The target was a catechol 2,3-dioxygenase-like lactoylglutathione lyase family enzyme from Planococcus, or possibly one domain of it: MSSEITHVGLAVPNLDQAMQWYCSVLGFYILSGPTEFDAAEAEVENITQNLQGPEIKKMRNVHLMSMGGVGIELFEFREADLDEGPPTAHRGFFHICLIVENVVEAIERIVQHGGKQRSQIHQMNKDKNHYLVYTEDLFGNILELSSRSTSEMYSNR

The starting design was an 88-residue minibinder: MSKEEYRDRLARRLASNLYVSGKFYVKDEEIKKWAKEGYEKSLSNLDRGVFEKIVKIAEKFLKEVGDKPLFAEMRKTLEEFKELVKKS

The binder's first helix lay across target Met67, Tyr29, Ile30, Gly27, Ser24 and Gln20. Its second helix also reached target Ile30, and a loop met target Arg109 and His113.

All the structures and outcomes here were model predictions, and none was checked by experiment. Each mutant carried replacements in the binder and was compared with the reference, the best design up to that point.

## Arg12Tyr and Tyr39Met

Binder Arg12 rested on target Tyr29, while binder Tyr39 touched target Ile30 and hydrogen-bonded to the Gly33 backbone. Replacing both left predicted binding about the same, so the starting design remained the reference. The new side chains kept the contacts with target Tyr29 and Ile30. The bond to Gly33 disappeared, as did binder Tyr25's contacts with target Gln20, suggesting that these were dispensable.

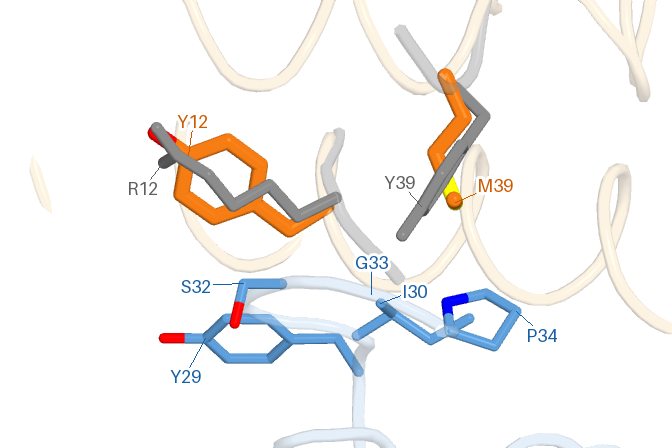
Tyr39Met and Arg12Tyr near target Tyr29, Ile30 and Gly33, with old side chains gray, new ones orange and target residues blue. Throughout, dashed lines are the polar contacts of just the one model drawn; the text goes by what most predictions agree on, which may be fewer bonds.

## Val20Lys and Pro69Ile

Binder Val20 sat against target Met19 and Gln20, and the backbone of binder Pro69 bonded to target Arg109. This mutant was a far poorer predicted binder and could not be placed reliably. A long, charged lysine may have suited the valine's close-fitting spot badly, though losing proline could also have loosened the loop.

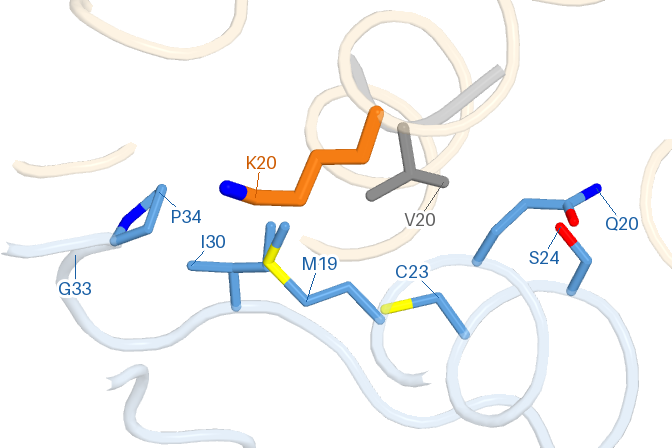
Val20Lys overlaid on the reference pose, near target Met19, Gln20 and Cys23.

## Arg13Asp and Tyr39Leu

Binder Arg13 hydrogen-bonded to the target's Gly27 backbone and leaned on Tyr29 and Met67; binder Tyr39 touched target Ile30 and Gly33. The pair gave a much poorer predicted binder, with no dependable pose. Since position 39 had tolerated methionine, aspartate was the likelier cause: it cannot donate a hydrogen bond to a backbone carbonyl.

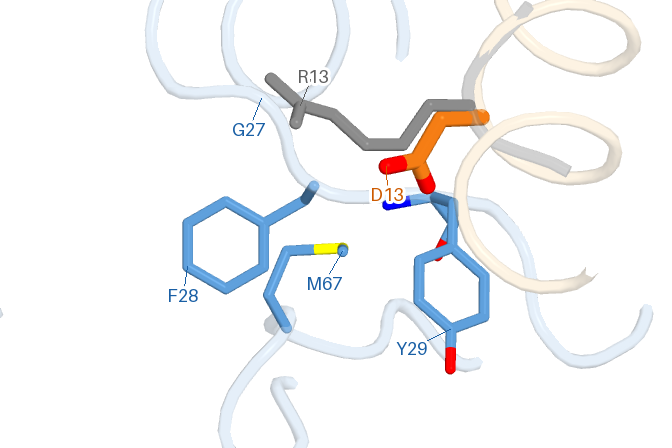
Arg13Asp overlaid on the reference pose, beside target Gly27, Tyr29 and Met67.

## Leu70Gly and Ala72Ser

Binder Leu70 nestled against target Ser24 and His113, its backbone bonding to Arg109, which binder Ala72 only brushed. Predicted binding fell sharply. Gly70 merely grazed the target, Ser72 made no lasting contact, and binder Arg13 left target Tyr29. Removing the leucine side chain probably cost the loop its hydrophobic anchor.

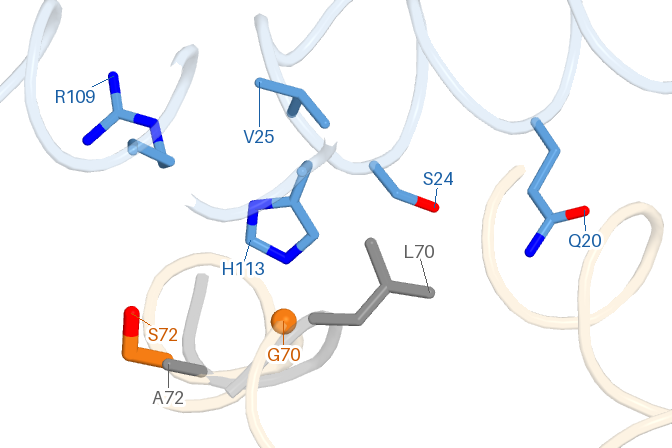
Leu70Gly and Ala72Ser near target Ser24, Arg109 and His113.

## Arg9Asp, Asn17Thr, Val20Tyr and Leu70Gln

Binder Arg9 contacted target Tyr29 and Met67, and binder Asn17 hydrogen-bonded to target Ser24. Binder Val20 and Leu70 lay against target Met19 and His113, respectively. The result was a far poorer predicted binder whose position was uncertain. With four interface residues changed, no single cause could be separated.

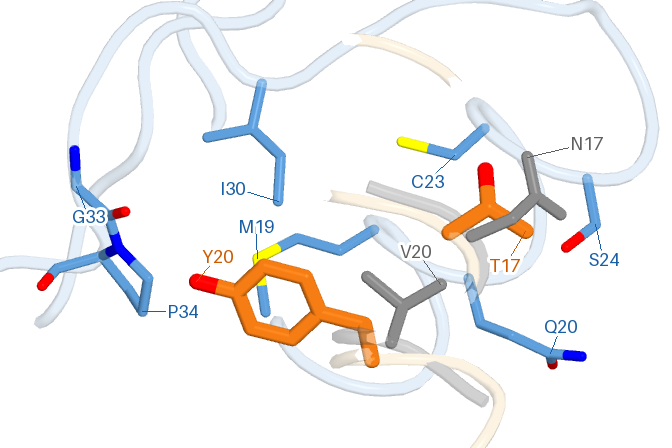
Val20Tyr and Asn17Thr overlaid on the reference pose, near target Met19, Gln20 and Ser24.

## Arg13Tyr and Leu70Gln

These replacements fell on binder Arg13, bonded to target Gly27, and binder Leu70, beside target Ser24 and His113. Again the predicted binder was much poorer, and no trustworthy pose emerged. A rigid ring may have been unable to reproduce arginine's bond, and polar glutamine may have been a weak substitute for leucine.

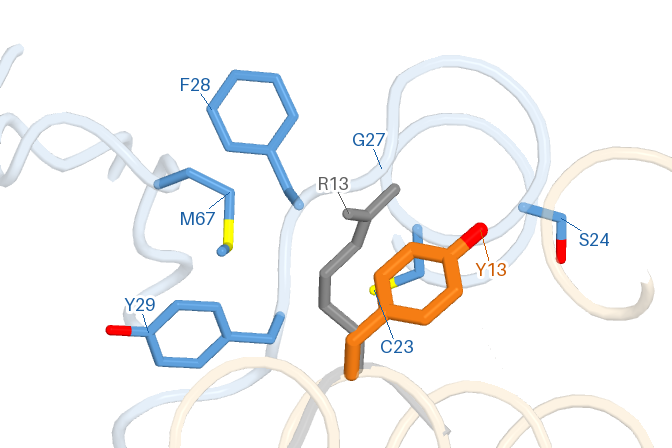
Arg13Tyr overlaid on the reference pose, near target Gly27, Tyr29 and Met67.

## Leu10Asn and Phe71Arg

Binder Leu10 and Phe71 only skimmed target Met67 and Ser24, respectively. Their replacement made a poorer predicted binder. Asn10 still skimmed Met67, but Arg71 had no steady partner. Binder Arg13 lost its bond to target Gly27, and binder Tyr19 left target Pro34. The two hydrophobic residues may have supported the binder's own structure.

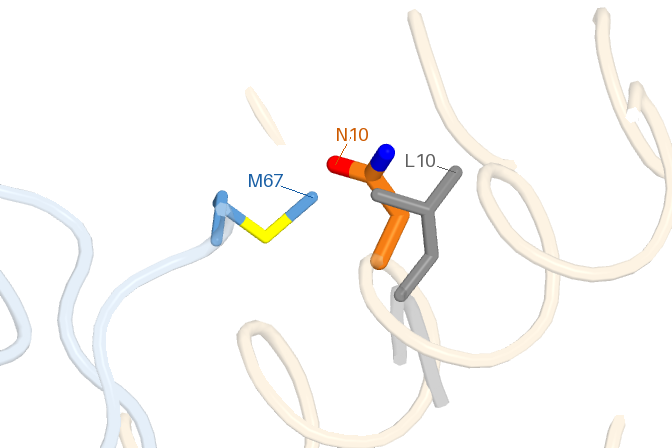
Leu10Asn beside target Met67.

## Lys3Glu and Ser42Ala

Neither binder Lys3 nor Ser42 had a steady contact with the target. This mutant was a better predicted binder and became the reference. The new residues also stayed clear, and binder Tyr25 stopped resting on target Gln20, so contacts did not explain the gain. Glutamate near a helix's start and alanine within a helix may have steadied the fold.

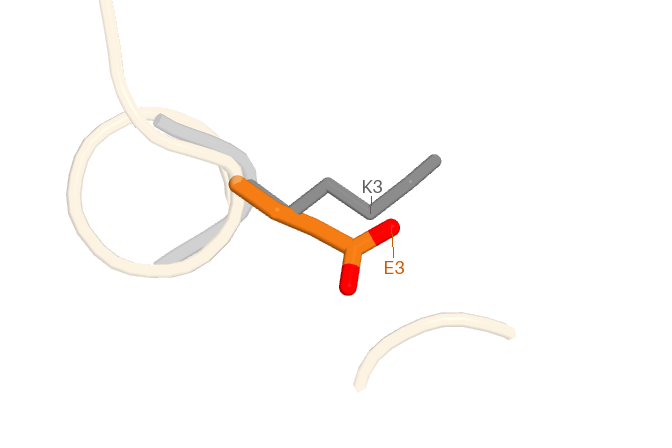
Lys3Glu, with no target residue near enough to show.

## Asn17Leu and Val20Lys

Binder Asn17 bonded to target Ser24, and binder Val20 now touched target Cys23 as well as Met19 and Gln20. A far poorer predicted binder resulted, without a reliable pose. Leucine's side chain cannot hydrogen-bond, and lysine again put charge into a snug spot; either could have been responsible.

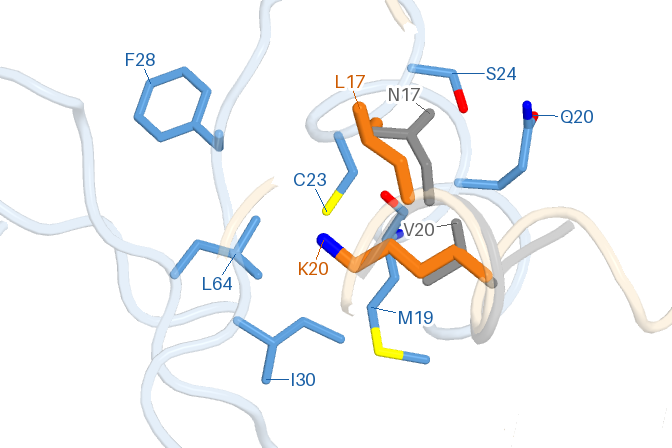
Val20Lys and Asn17Leu overlaid on the reference pose, near target Met19, Cys23 and Ser24.

## Ser16Glu and Leu70Gln

Binder Ser16 fitted against target Tyr29 and Ile30, bonding to the Ile30 backbone, while binder Leu70 met target Ser24 and His113. The mutant was a much poorer predicted binder, and its placement was doubtful. Glutamate was probably too large for the serine's space, but Leu70Gln had also appeared in earlier large losses.

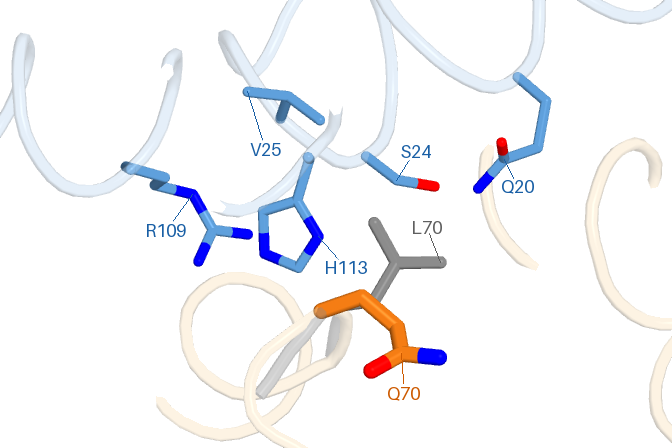
Leu70Gln overlaid on the reference pose, near target Ser24, Arg109 and His113.

## Arg9Lys and Tyr19Trp

Binder Arg9 lay on target Tyr29 and Met67, bonding to the Met67 backbone; binder Tyr19 covered target Ile30 and Pro34. The mutant was an essentially equal predicted binder, and the reference stayed. Lys9 kept both Met67 interactions but not Tyr29, and Trp19 kept both partners. Preserving a long donor and an aromatic ring apparently sufficed.

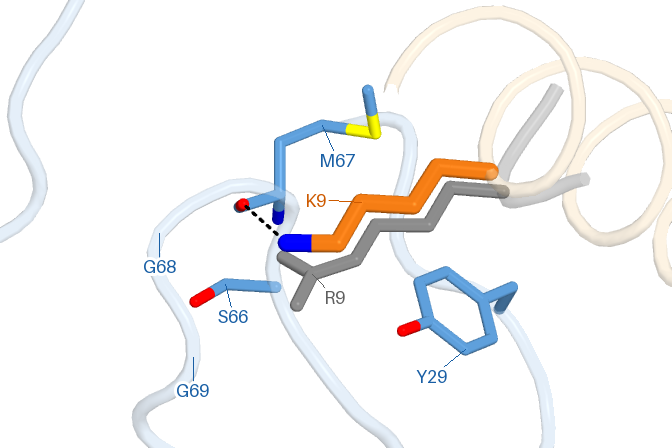
Arg9Lys beside target Tyr29 and Met67.

## Arg13Val and Leu43Phe

Binder Arg13 held its bond to target Gly27, while binder Leu43 lightly touched target Ile30, Leu31 and Ser32. Together the replacements produced a far poorer predicted binder. Val13 touched only target Tyr29, and Phe43 grazed Tyr29 and Ile30. The loop's bonds to target Arg109 also vanished. Valine's inability to bond to Gly27 was a plausible cause, as was phenylalanine's bulk.

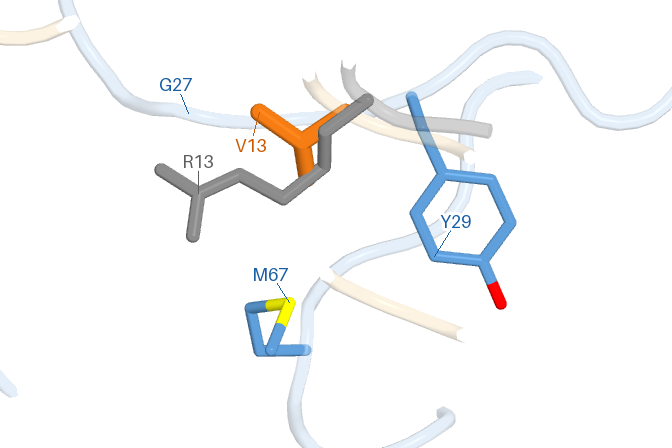
Arg13Val near target Gly27, Tyr29 and Met67.

## Pro69Gln and Phe71Leu

Binder Pro69 bonded through its backbone to target Arg109 and now rested on Gln112; binder Phe71 brushed target Ser24. This was a poorer predicted binder. Gln69 scarcely reached Gln112, Leu71 had no stable contact, and both loop bonds to Arg109 were lost, despite some new contacts along the first helix. The proline and phenylalanine may have held the loop in shape.

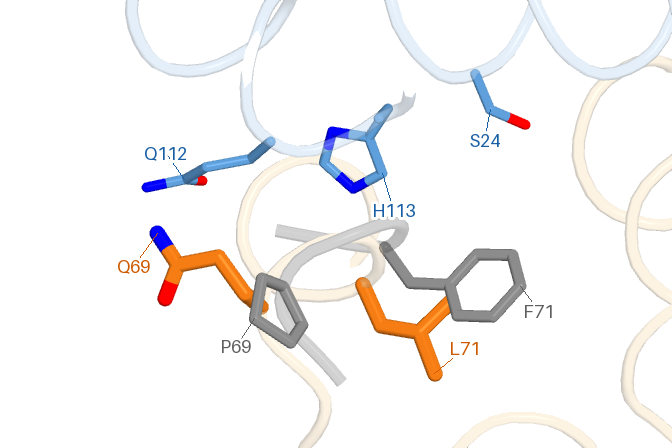
Pro69Gln and Phe71Leu near target Ser24, Gln112 and His113.

## Arg13Gln, Leu18Ala, Tyr39Leu and Glu64Leu

Binder Arg13 contacted target Gly27, Tyr29 and Met67, and binder Tyr39 contacted target Ile30 and Gly33. Binder Leu18 and Glu64 had no steady target partners. The combination was a better predicted binder, and all four replacements entered the reference.

Gln13 retained only the Gly27 interactions, including the hydrogen bond, and Leu39 kept Ile30. Ala18 and Leu64 stayed off the target. Binder Asn17 settled against target Ser24 and binder Phe24 against target Gln17, although binder Lys23 neared the like-charged target Arg60. No replacement could be credited alone, but position 13 apparently needed a suitable donor more than a positive charge.

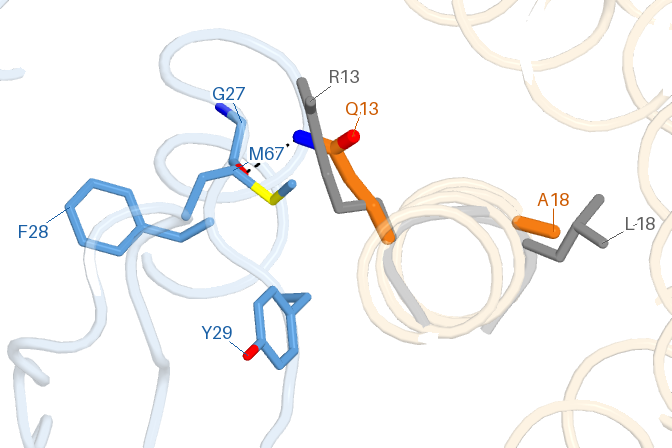
Arg13Gln and Leu18Ala, with target Gly27, Tyr29 and Met67.

## Asp8Asn and Lys63Glu

Binder Asp8 and Lys63 made no lasting contact with the target. Changing them gave a better predicted binder, which became the reference. Neither new residue engaged the target, so the contacts offered no explanation.

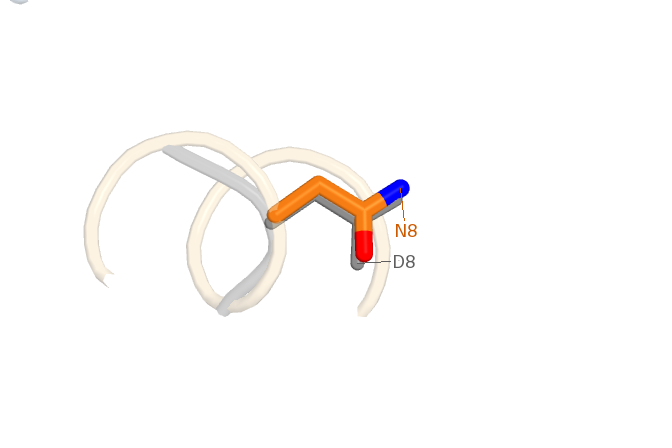
Asp8Asn, with no target residue close enough to show.

## Ser16Thr, Leu39Phe, Leu43Phe and Glu59Asp

Binder Ser16 bonded to the target's Ile30 backbone. Binder Leu39 and Leu43 both pressed on Ile30, the latter also on target Leu31, while binder Glu59 had no steady partner. Predicted binding was much poorer, and the pose changed. Thr16 touched Ile30 without the bond, Phe39 grazed target Gln20, and Phe43 and Asp59 made no stable contact. Three larger side chains together may have overcrowded the Ile30 patch.

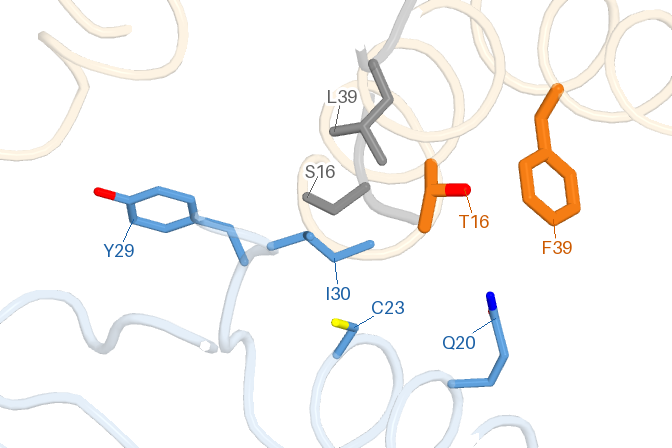
Ser16Thr and Leu39Phe near target Gln20, Tyr29 and Ile30.

## Leu10Ala, Gln13Ala, Asn17Arg and Phe71Tyr

Binder Gln13 and Asn17 hydrogen-bonded to target Gly27 and Ser24, while binder Leu10 and Phe71 brushed target Met67 and Ser24. This mutant proved a far poorer predicted binder, with no credible placement. Alanine removed the donor at 13, and arginine may have been too long at 17, though neither effect was isolated.

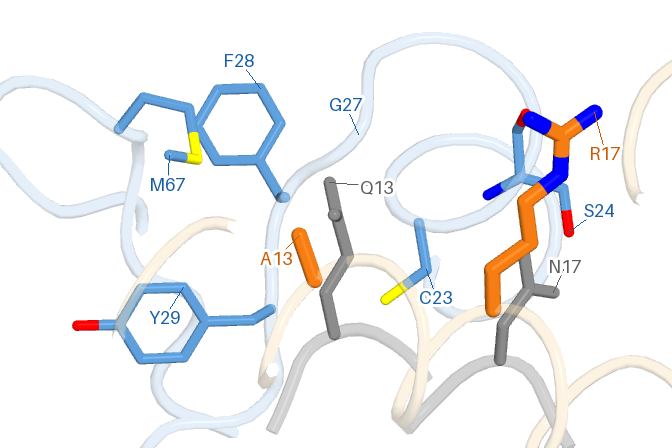
Gln13Ala and Asn17Arg overlaid on the reference pose, near target Ser24 and Gly27.

## Arg12Gln, Gln13Leu, Lys23Ile and Glu73Leu

Binder Arg12 rested on target Tyr29, and binder Gln13 bonded to target Gly27. Binder Lys23 formed a salt bridge with target Asp16, and binder Glu73 skimmed target Arg109. The outcome was a much poorer predicted binder. The pose shifted, positions 12, 13 and 23 lost contact, and Leu73 landed on target Ile30 and Leu31. Losing polar anchors while adding hydrophobic surface probably favored the displacement.

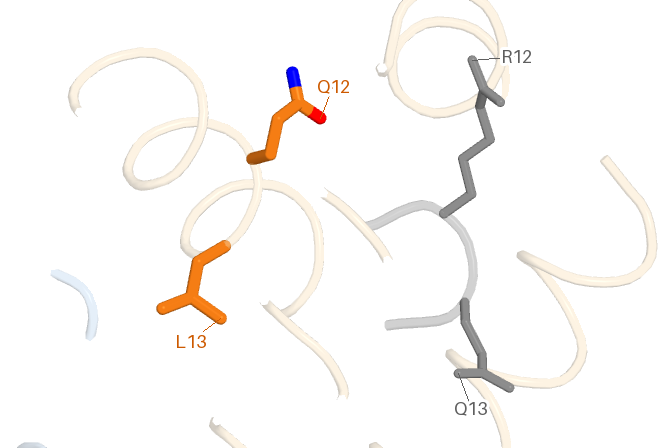
Gln13Leu and Arg12Gln, with the old binder overlaid on the new pose and no target residue near enough to show.

## The design and its target

The best design was the reference established by Asp8Asn and Lys63Glu: MSEEEYRNRLARQLASNAYVSGKFYVKDEEIKKWAKEGLEKALSNLDRGVFEKIVKIAEKFLELVGDKPLFAEMRKTLEEFKELVKKS

It also carried Lys3Glu, Ser42Ala, Arg13Gln, Leu18Ala, Tyr39Leu and Glu64Leu. It was a far better predicted binder than the start, with a confidently modelled interface. Six of its eight replacements made no steady target contact.

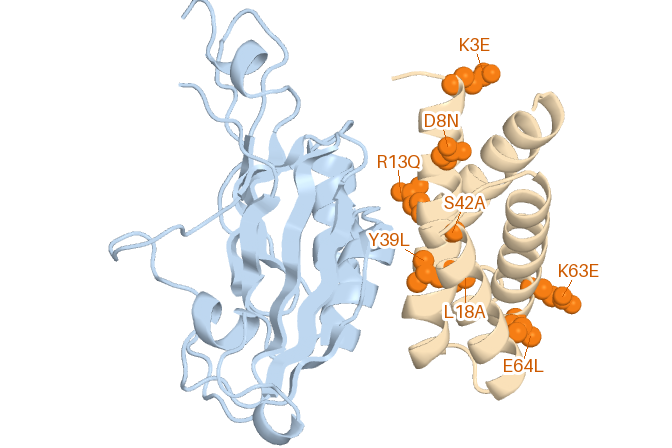
The final complex, with the target pale blue, the binder pale orange and side chains changed from the start as orange spheres.

Because replacements always came in groups, the preferences at individual positions remained inferences. Along the binder's first helix, the predictions favored a long donor, arginine or lysine, at 9 for the target's Met67 backbone, and a flexible donor, glutamine or arginine, at 13 for target Gly27. They favored small serine at 16 against target Ile30, asparagine at 17 for target Ser24, and compact valine at 20 beside target Met19 and Cys23.

Around target Ile30, they accepted tyrosine or tryptophan at binder 19 and favored leucines at 39 and 43. In the binder's loop, they favored Pro69, Leu70 and Phe71, with leucine against target Ser24 and His113 and the backbone bonded to target Arg109.

The predictions argued against acidic, aromatic or nonpolar residues at binder 13, larger residues at 16 or 20, phenylalanine at 43, and glycine or glutamine at 70.